# Trials on a minibinder against an MqsA family antitoxin

The target is a type II toxin-antitoxin system MqsA family antitoxin from Cyanophyceae.

Target sequence: MVCHYCRKEGVQNRRITRTYGKGEDLLVIENIPVVSCPNCGERYLTAATLHEIERIKLQRKTLAVERLVEVASFPL

Starting binder: MSKEERRELFRERASELLSGFAEAVERNPRSPSALNEFLEAGYELASEMAESGEYSGEKRRLIQEYADDPRKFRSPREFVDRFLALL

In silico complex, binder last:
Amino acid sequence: MVCHYCRKEGVQNRRITRTYGKGEDLLVIENIPVVSCPNCGERYLTAATLHEIERIKLQRKTLAVERLVEVASFPL
Amino acid sequence: MSKEERRELFRERASELLSGFAEAVERNPRSPSALNEFLEAGYELASEMAESGEYSGEKRRLIQEYADDPRKFRSPREFVDRFLALL
């Protein structure tokens, strides 16, 4: 597999967690595949991954599970 | 505030946000991470329209078309112009 930026081989597949939204609408998506290139330092999501994230957001009531989470906040 | 005034305010915010990301892509057109940020901003704006009661399926499809093959567009600016025309 080659890097979309520098076109050298050796890219790695990594998994990350991202949050979307805020407050009581917060969604956490785990195990998002990220392409990471050790040669040029670029990290990116493929088009397929971006589409899947959007699908998860649209179908969150079906695809997501609820968990209790601790929330801390700096004073406003 | 009228419905038309609210749409115009949203259009102005969307234009400012997307233009900033489009400029970043234009400065580094080979960067997949800049493209990722641009596309995610588009998806977030489309979601805001859905929450306000506006259907945004066409906006999401436009974003998906650009993500699938950016070469179908002359520039990130063309994508922004088409996205804003759907508002």

All structures and binding outcomes here are computed predictions, not measurements.

## Trial 1: N28D and N36S

Binder loop residue N28 only grazes target Y5. N36, in binder helix 2, rests against target Y44 and L45 and hydrogen bonds to the L45 backbone. Replacing both is expected to reduce affinity, so the starting design remains the current lead.

The variant cannot be placed reliably on the target. Serine may be too short to make the contacts of N36, but this trial cannot separate the replacements.

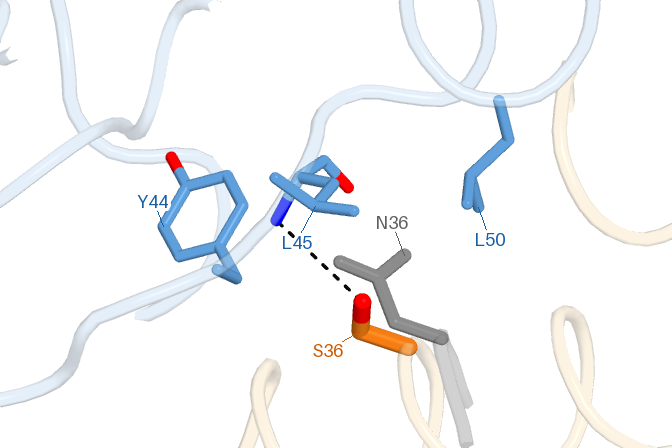
Binder N36S near target Y44, L45 and L50, with the old side chain gray, the new one orange and target residues blue. Here and below, any dashes link polar atoms that lie close in one sampled model; only those that persist from model to model count as bonds in the text.

## Trial 2: I63T

I63 sits in binder helix 3 and has no consistent contact with the target. Threonine here is expected to reduce affinity and is not kept.

No dependable bound structure emerges, so contacts do not explain the loss. A smaller, polar residue with modest helix propensity might unsettle the binder's own fold.

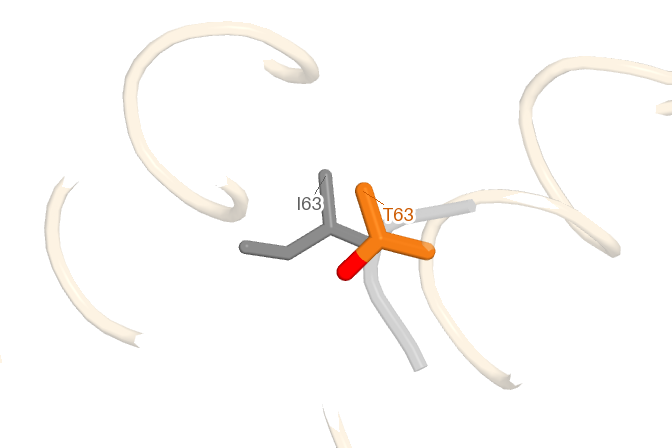
Binder I63T, with no target residue near enough to draw.

## Trial 3: S47D and Q64K

In the binder, S47 of helix 2 makes no lasting target contact, while Q64 of helix 3 lies against target H51. Together the replacements are expected to enhance affinity, and both enter the current lead.

D47 forms a salt bridge with target K57, though it also sits near the negative target E54. K64 still touches H51. Elsewhere, binder E40 loses its packing with target L50, and binder R60 loses its packing with target E54 and L58 and comes near the positive K57. The new salt bridge plausibly outweighs these costs, but neither replacement is tested alone.

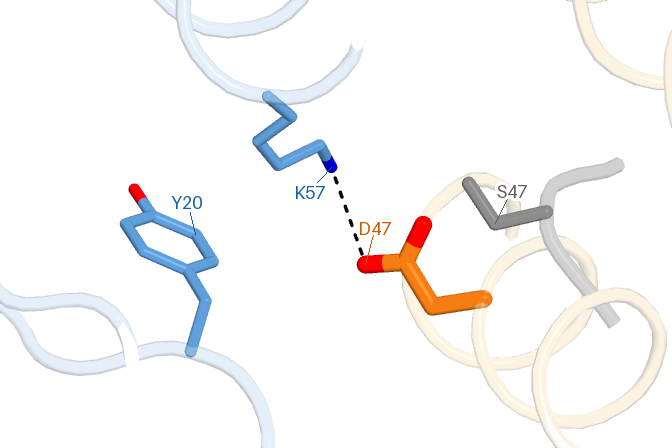
Binder S47D with target Y20 and K57.

## Trial 4: K64L

Binder K64, which leans on target H51, becomes leucine. The expected effect is reduced affinity, and the current lead keeps its lysine.

L64 touches target H51 and E54, and binder D68 gains packing against H51. These added contacts do not account for the decline. Losing a positive charge near E54 may matter in this particular background.

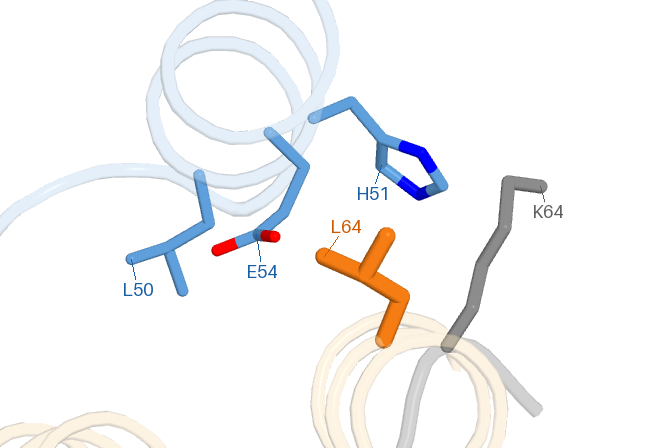
Binder K64L with target L50, H51 and E54.

## Trial 5: Y43F

Y43, in binder helix 2, lies against target E54, and phenylalanine removes only its hydroxyl. This replacement is expected to enhance affinity and is carried forward.

F43 retains the E54 contact, while binder K64 now also reaches E54 and binder D68 settles against target H51. The ring seems to be the useful part. Dropping the hydroxyl may lower the cost of burial or let the helices fit together more closely.

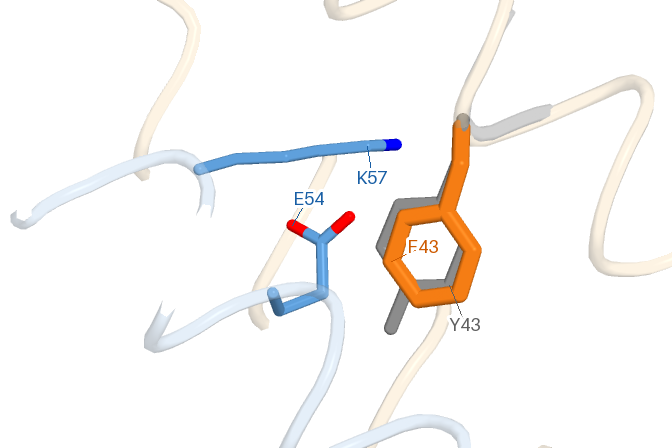
Binder Y43F with target E54 and K57.

## Trial 6: D47V and D68Y

Binder D47 touches target K57 and forms a salt bridge with it, close to the like-charged target E54. D68, in binder helix 3, both hydrogen bonds to and rests against target H51. Replacing these aspartates is expected to reduce affinity sharply, so both stay.

The variant has no trustworthy position on the target. Valine cannot form a salt bridge, and tyrosine is probably too long to reproduce the bond to H51. Either could be responsible.

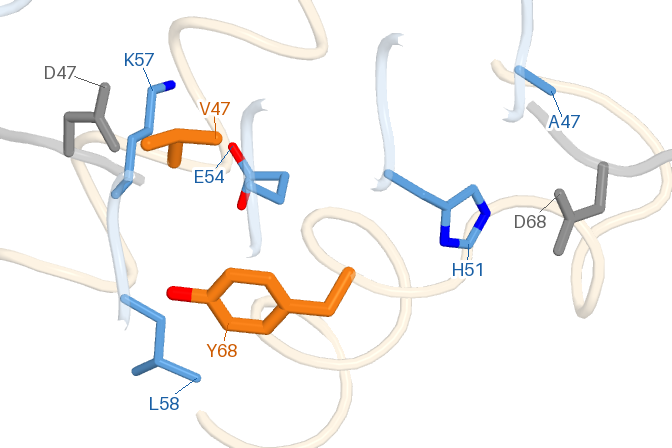
Binder D68Y and D47V laid onto the earlier design's pose, with target A47, H51, E54, K57 and L58.

## Trial 7: R30K and F43K

Binder loop residue R30 lies along target Y5, and binder F43 meets target E54. With lysine at both positions, a large reduction in affinity is expected. The current lead is unchanged.

The modelled complex is too uncertain to read contacts from. Lysine might look like a good partner for E54, but the nearby target surface includes the hydrophobic L50, where trading a ring for a charge could be costly. R30K may contribute too, since it removes the flat guanidinium group that suits an aromatic neighbor.

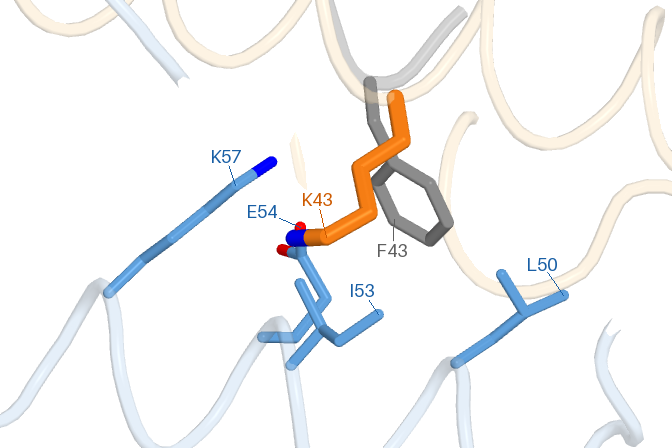
Binder F43K laid onto the earlier design's pose, with target L50, I53, E54 and K57.

## Trial 8: S31Y and D68S

S31, in the binder loop, touches target Y5 and hydrogen bonds to target E42. Binder D68 holds target H51 through a hydrogen bond and packing. This pair is expected to reduce affinity greatly and is discarded.

No reliable binding mode is predicted. Tyrosine may crowd a site suited to a small hydrogen bond donor, and serine at 68 may fall short of H51. Both trials that replace D68 fare badly, although each includes another replacement.

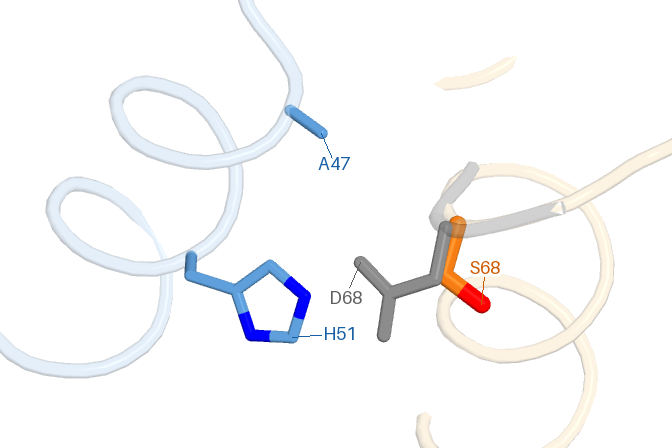
Binder D68S laid onto the earlier design's pose, with target A47 and H51.

## Trial 9: N36W

Tryptophan replaces binder N36, which nestles against target Y44 and L45 and bonds to the L45 backbone. On its own, this is expected to reduce affinity severely, so N36 stays.

The binder no longer finds a well-defined position. The likely reason is that tryptophan is too bulky here and cannot match the hydrogen bonding geometry of a small amide.

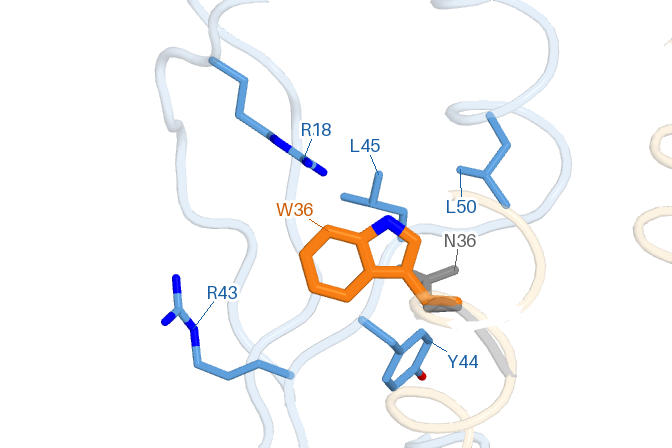
Binder N36W with target R18, R43, Y44, L45 and L50.

## Trial 10: N36S and F43M

Both replacements fall in binder helix 2, where N36 engages target Y44 and L45 and F43 contacts target E54. Affinity is expected to be much reduced, and neither is kept.

Again the placement is uncertain. Methionine is hydrophobic but lacks the rigid face of a ring, and serine may miss the L45 backbone. Their shares are unknown, but every variant lacking N36 does worse, which suggests a close fit for asparagine.

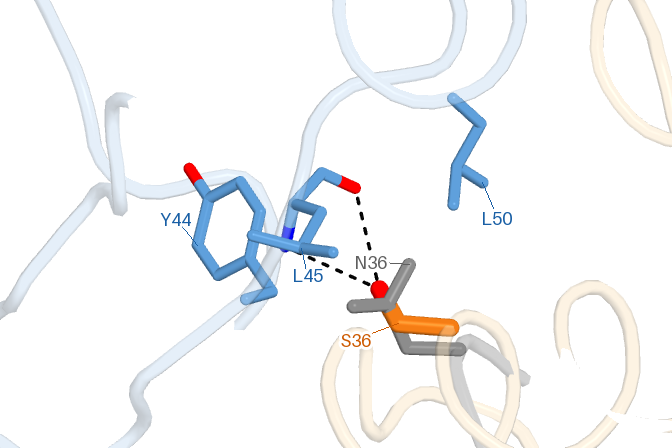
Binder N36S with target Y44, L45 and L50.

## Trial 11: P32L

P32 begins binder helix 2 and, in the current lead, touches target Y5, E42 and Y44. Leucine here is expected to enhance affinity greatly, and the variant becomes the current lead.

L32 fits against target H4 and Y44, and its backbone hydrogen bonds to E42. Nearby, binder R30 gains a hydrogen bond to the H4 backbone, while binder S33 presses against E42 and bonds to the backbone of target R43. Proline has no backbone NH to donate, so the replacement probably helps both by supplying that donor and by extending a hydrophobic side chain toward the target's rings.

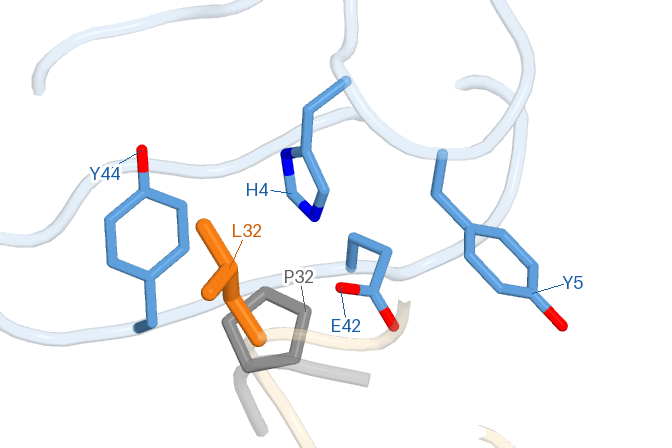
Binder P32L with target H4, Y5, E42 and Y44.

## Trial 12: N28D

Binder N28, which now hydrogen bonds to target Y5, is replaced alone. Affinity is expected to stay about the same, and the current lead retains N28.

D28 keeps the hydrogen bond and also rests against Y5. Either side chain can accept a bond from a tyrosine hydroxyl, which may explain the tolerance. This points toward N36S as the problem in trial 1, although the background has since changed.

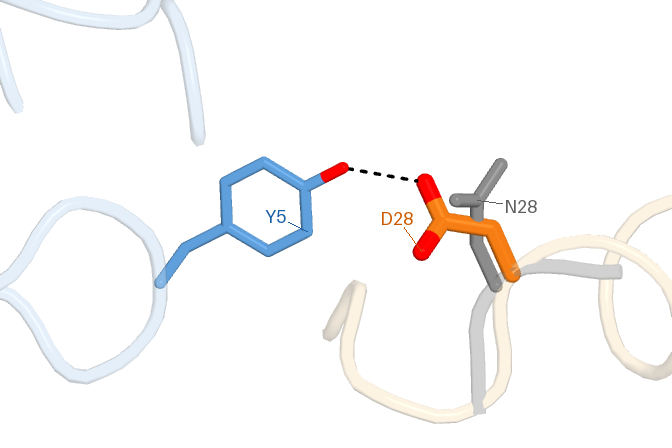
Binder N28D with target Y5.

## Trial 13: E44D

E44, in binder helix 2, pairs with target K57 in the starting design but has no persistent target contact in the current lead. Shortening it to aspartate leaves expected affinity essentially unchanged, and the replacement is not adopted.

D44 likewise has no regular partner, and the only addition is packing between binder N28 and target Y5. The position appears to contribute little in this background.

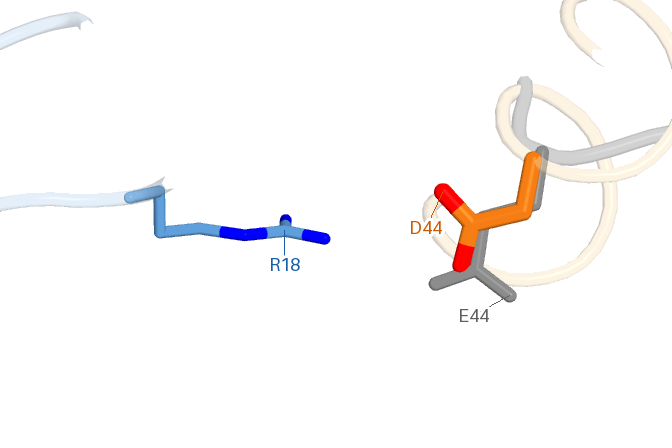
Binder E44D with target R18.

## Trial 14: L32M

Binder L32 contacts target H4 and Y44 and bonds through its backbone to target E42. Methionine is expected to make little difference to affinity, so leucine stays.

M32 reproduces all of these interactions. That fits the idea that the site favors a free backbone NH and a medium-sized hydrophobic side chain, with some latitude in shape.

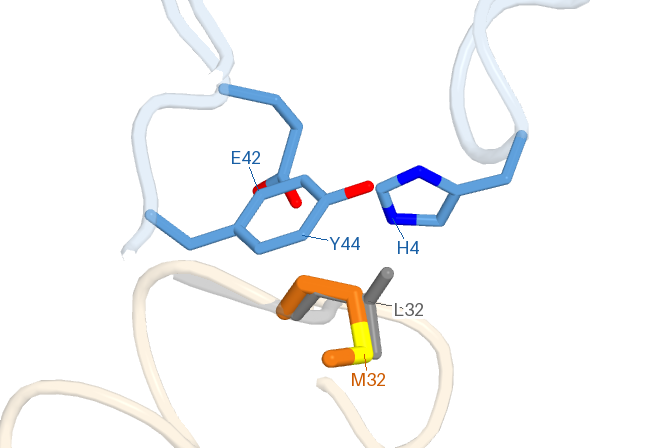
Binder L32M with target H4, E42 and Y44.

## Trial 15: E51Y and R60P

E51, in binder helix 2, just brushes target G21. R60, in binder helix 3, forms a salt bridge with target E54 while lying near the positive target K57. The replacements are expected to reduce affinity steeply and are dropped.

Y51 only skims target D25, and P60 has no sustained target contact. Binder D68 loses its packing with target H51, although binder N28 gains some with target Y5. R60P is the likelier cause, since it removes a salt bridge and puts proline in a helix, but it is not tested alone.

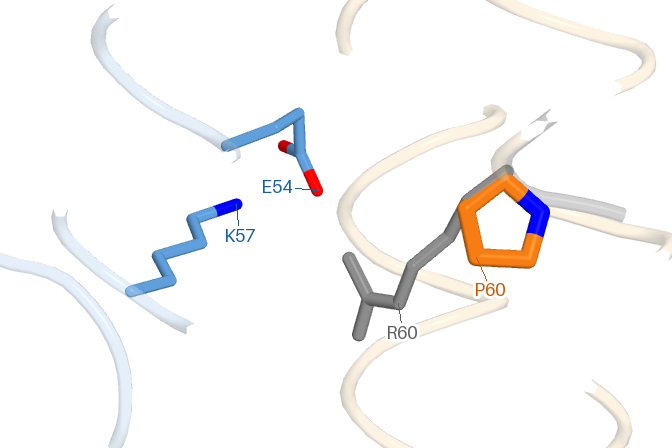
Binder R60P with target E54 and K57.

## Trial 16: K64L and L87I

Binder K64 lies against target H51 and E54, while L87, at the binder's C terminus, has no regular target contact. This combination is expected to enhance affinity, and both replacements are kept.

L64 touches target L50 as well as H51 and E54, whereas I87 remains unengaged. Binder N28 gains packing with target Y5, and binder D47 is no longer close to the like charge of E54.

K64L alone is unfavorable in trial 4, where it does not reach L50. The current lead has since acquired F43 and L32, which may position leucine to make that hydrophobic contact. An indirect effect of L87I cannot be excluded.

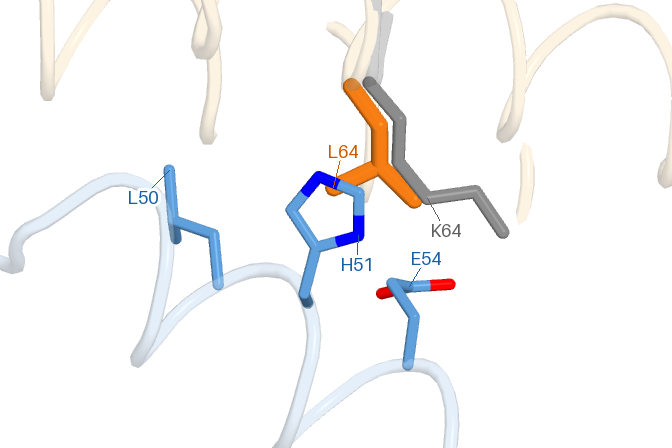
Binder K64L with target L50, H51 and E54.

## The final design and what the predictions favor

The best design comes from trial 16 and differs from the start by P32L, Y43F, S47D, Q64L and L87I. Its interface is modelled with confidence, and its expected affinity is far higher than that of the starting binder.

Final binder: MSKEERRELFRERASELLSGFAEAVERNPRSLSALNEFLEAGFELADEMAESGEYSGEKRRLILEYADDPRKFRSPREFVDRFLALI

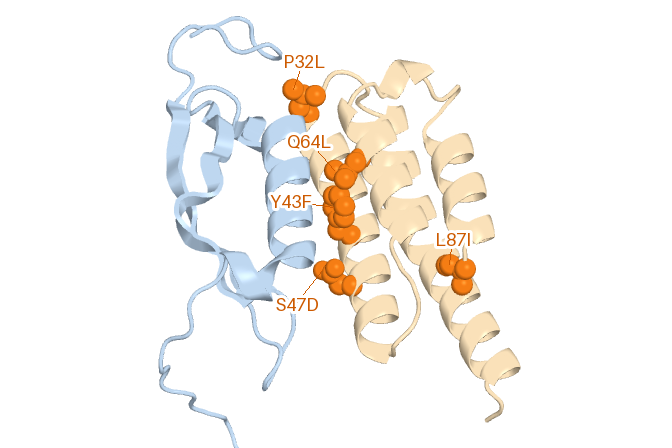
The final complex, with the target pale blue, the binder pale orange and side chains that differ from the start as orange spheres.

Around target H4, Y5 and E42 through L45, the predictions favor hydrogen bonds combined with snug packing. The clearest preferences are leucine or methionine at binder position 32, with its backbone free to bond to E42, and asparagine at 36 for the L45 backbone. Binder R30, S31 and S33 extend this network, though their individual importance is not isolated.

Along the target helix from A47 to K57, the favored arrangement is hydrophobic packing flanked by polar partners. Binder F43 and L64 cover target L50 and E54, with the caveat that leucine at 64 is favored only in the later background, alongside L87I. Around them, binder D47 pairs with target K57, R60 with target E54 and D68 with target H51, while binder E40 pairs with target R18 on a strand.

The predictions tolerate aspartate at binder positions 28 and 44. They disfavor proline at 32, tryptophan at 36 and threonine at 63. On the less direct evidence of paired replacements, they also argue against shrinking N36, enlarging S31, losing the ring at 43, removing the acids at 47 and 68, or putting proline at 60.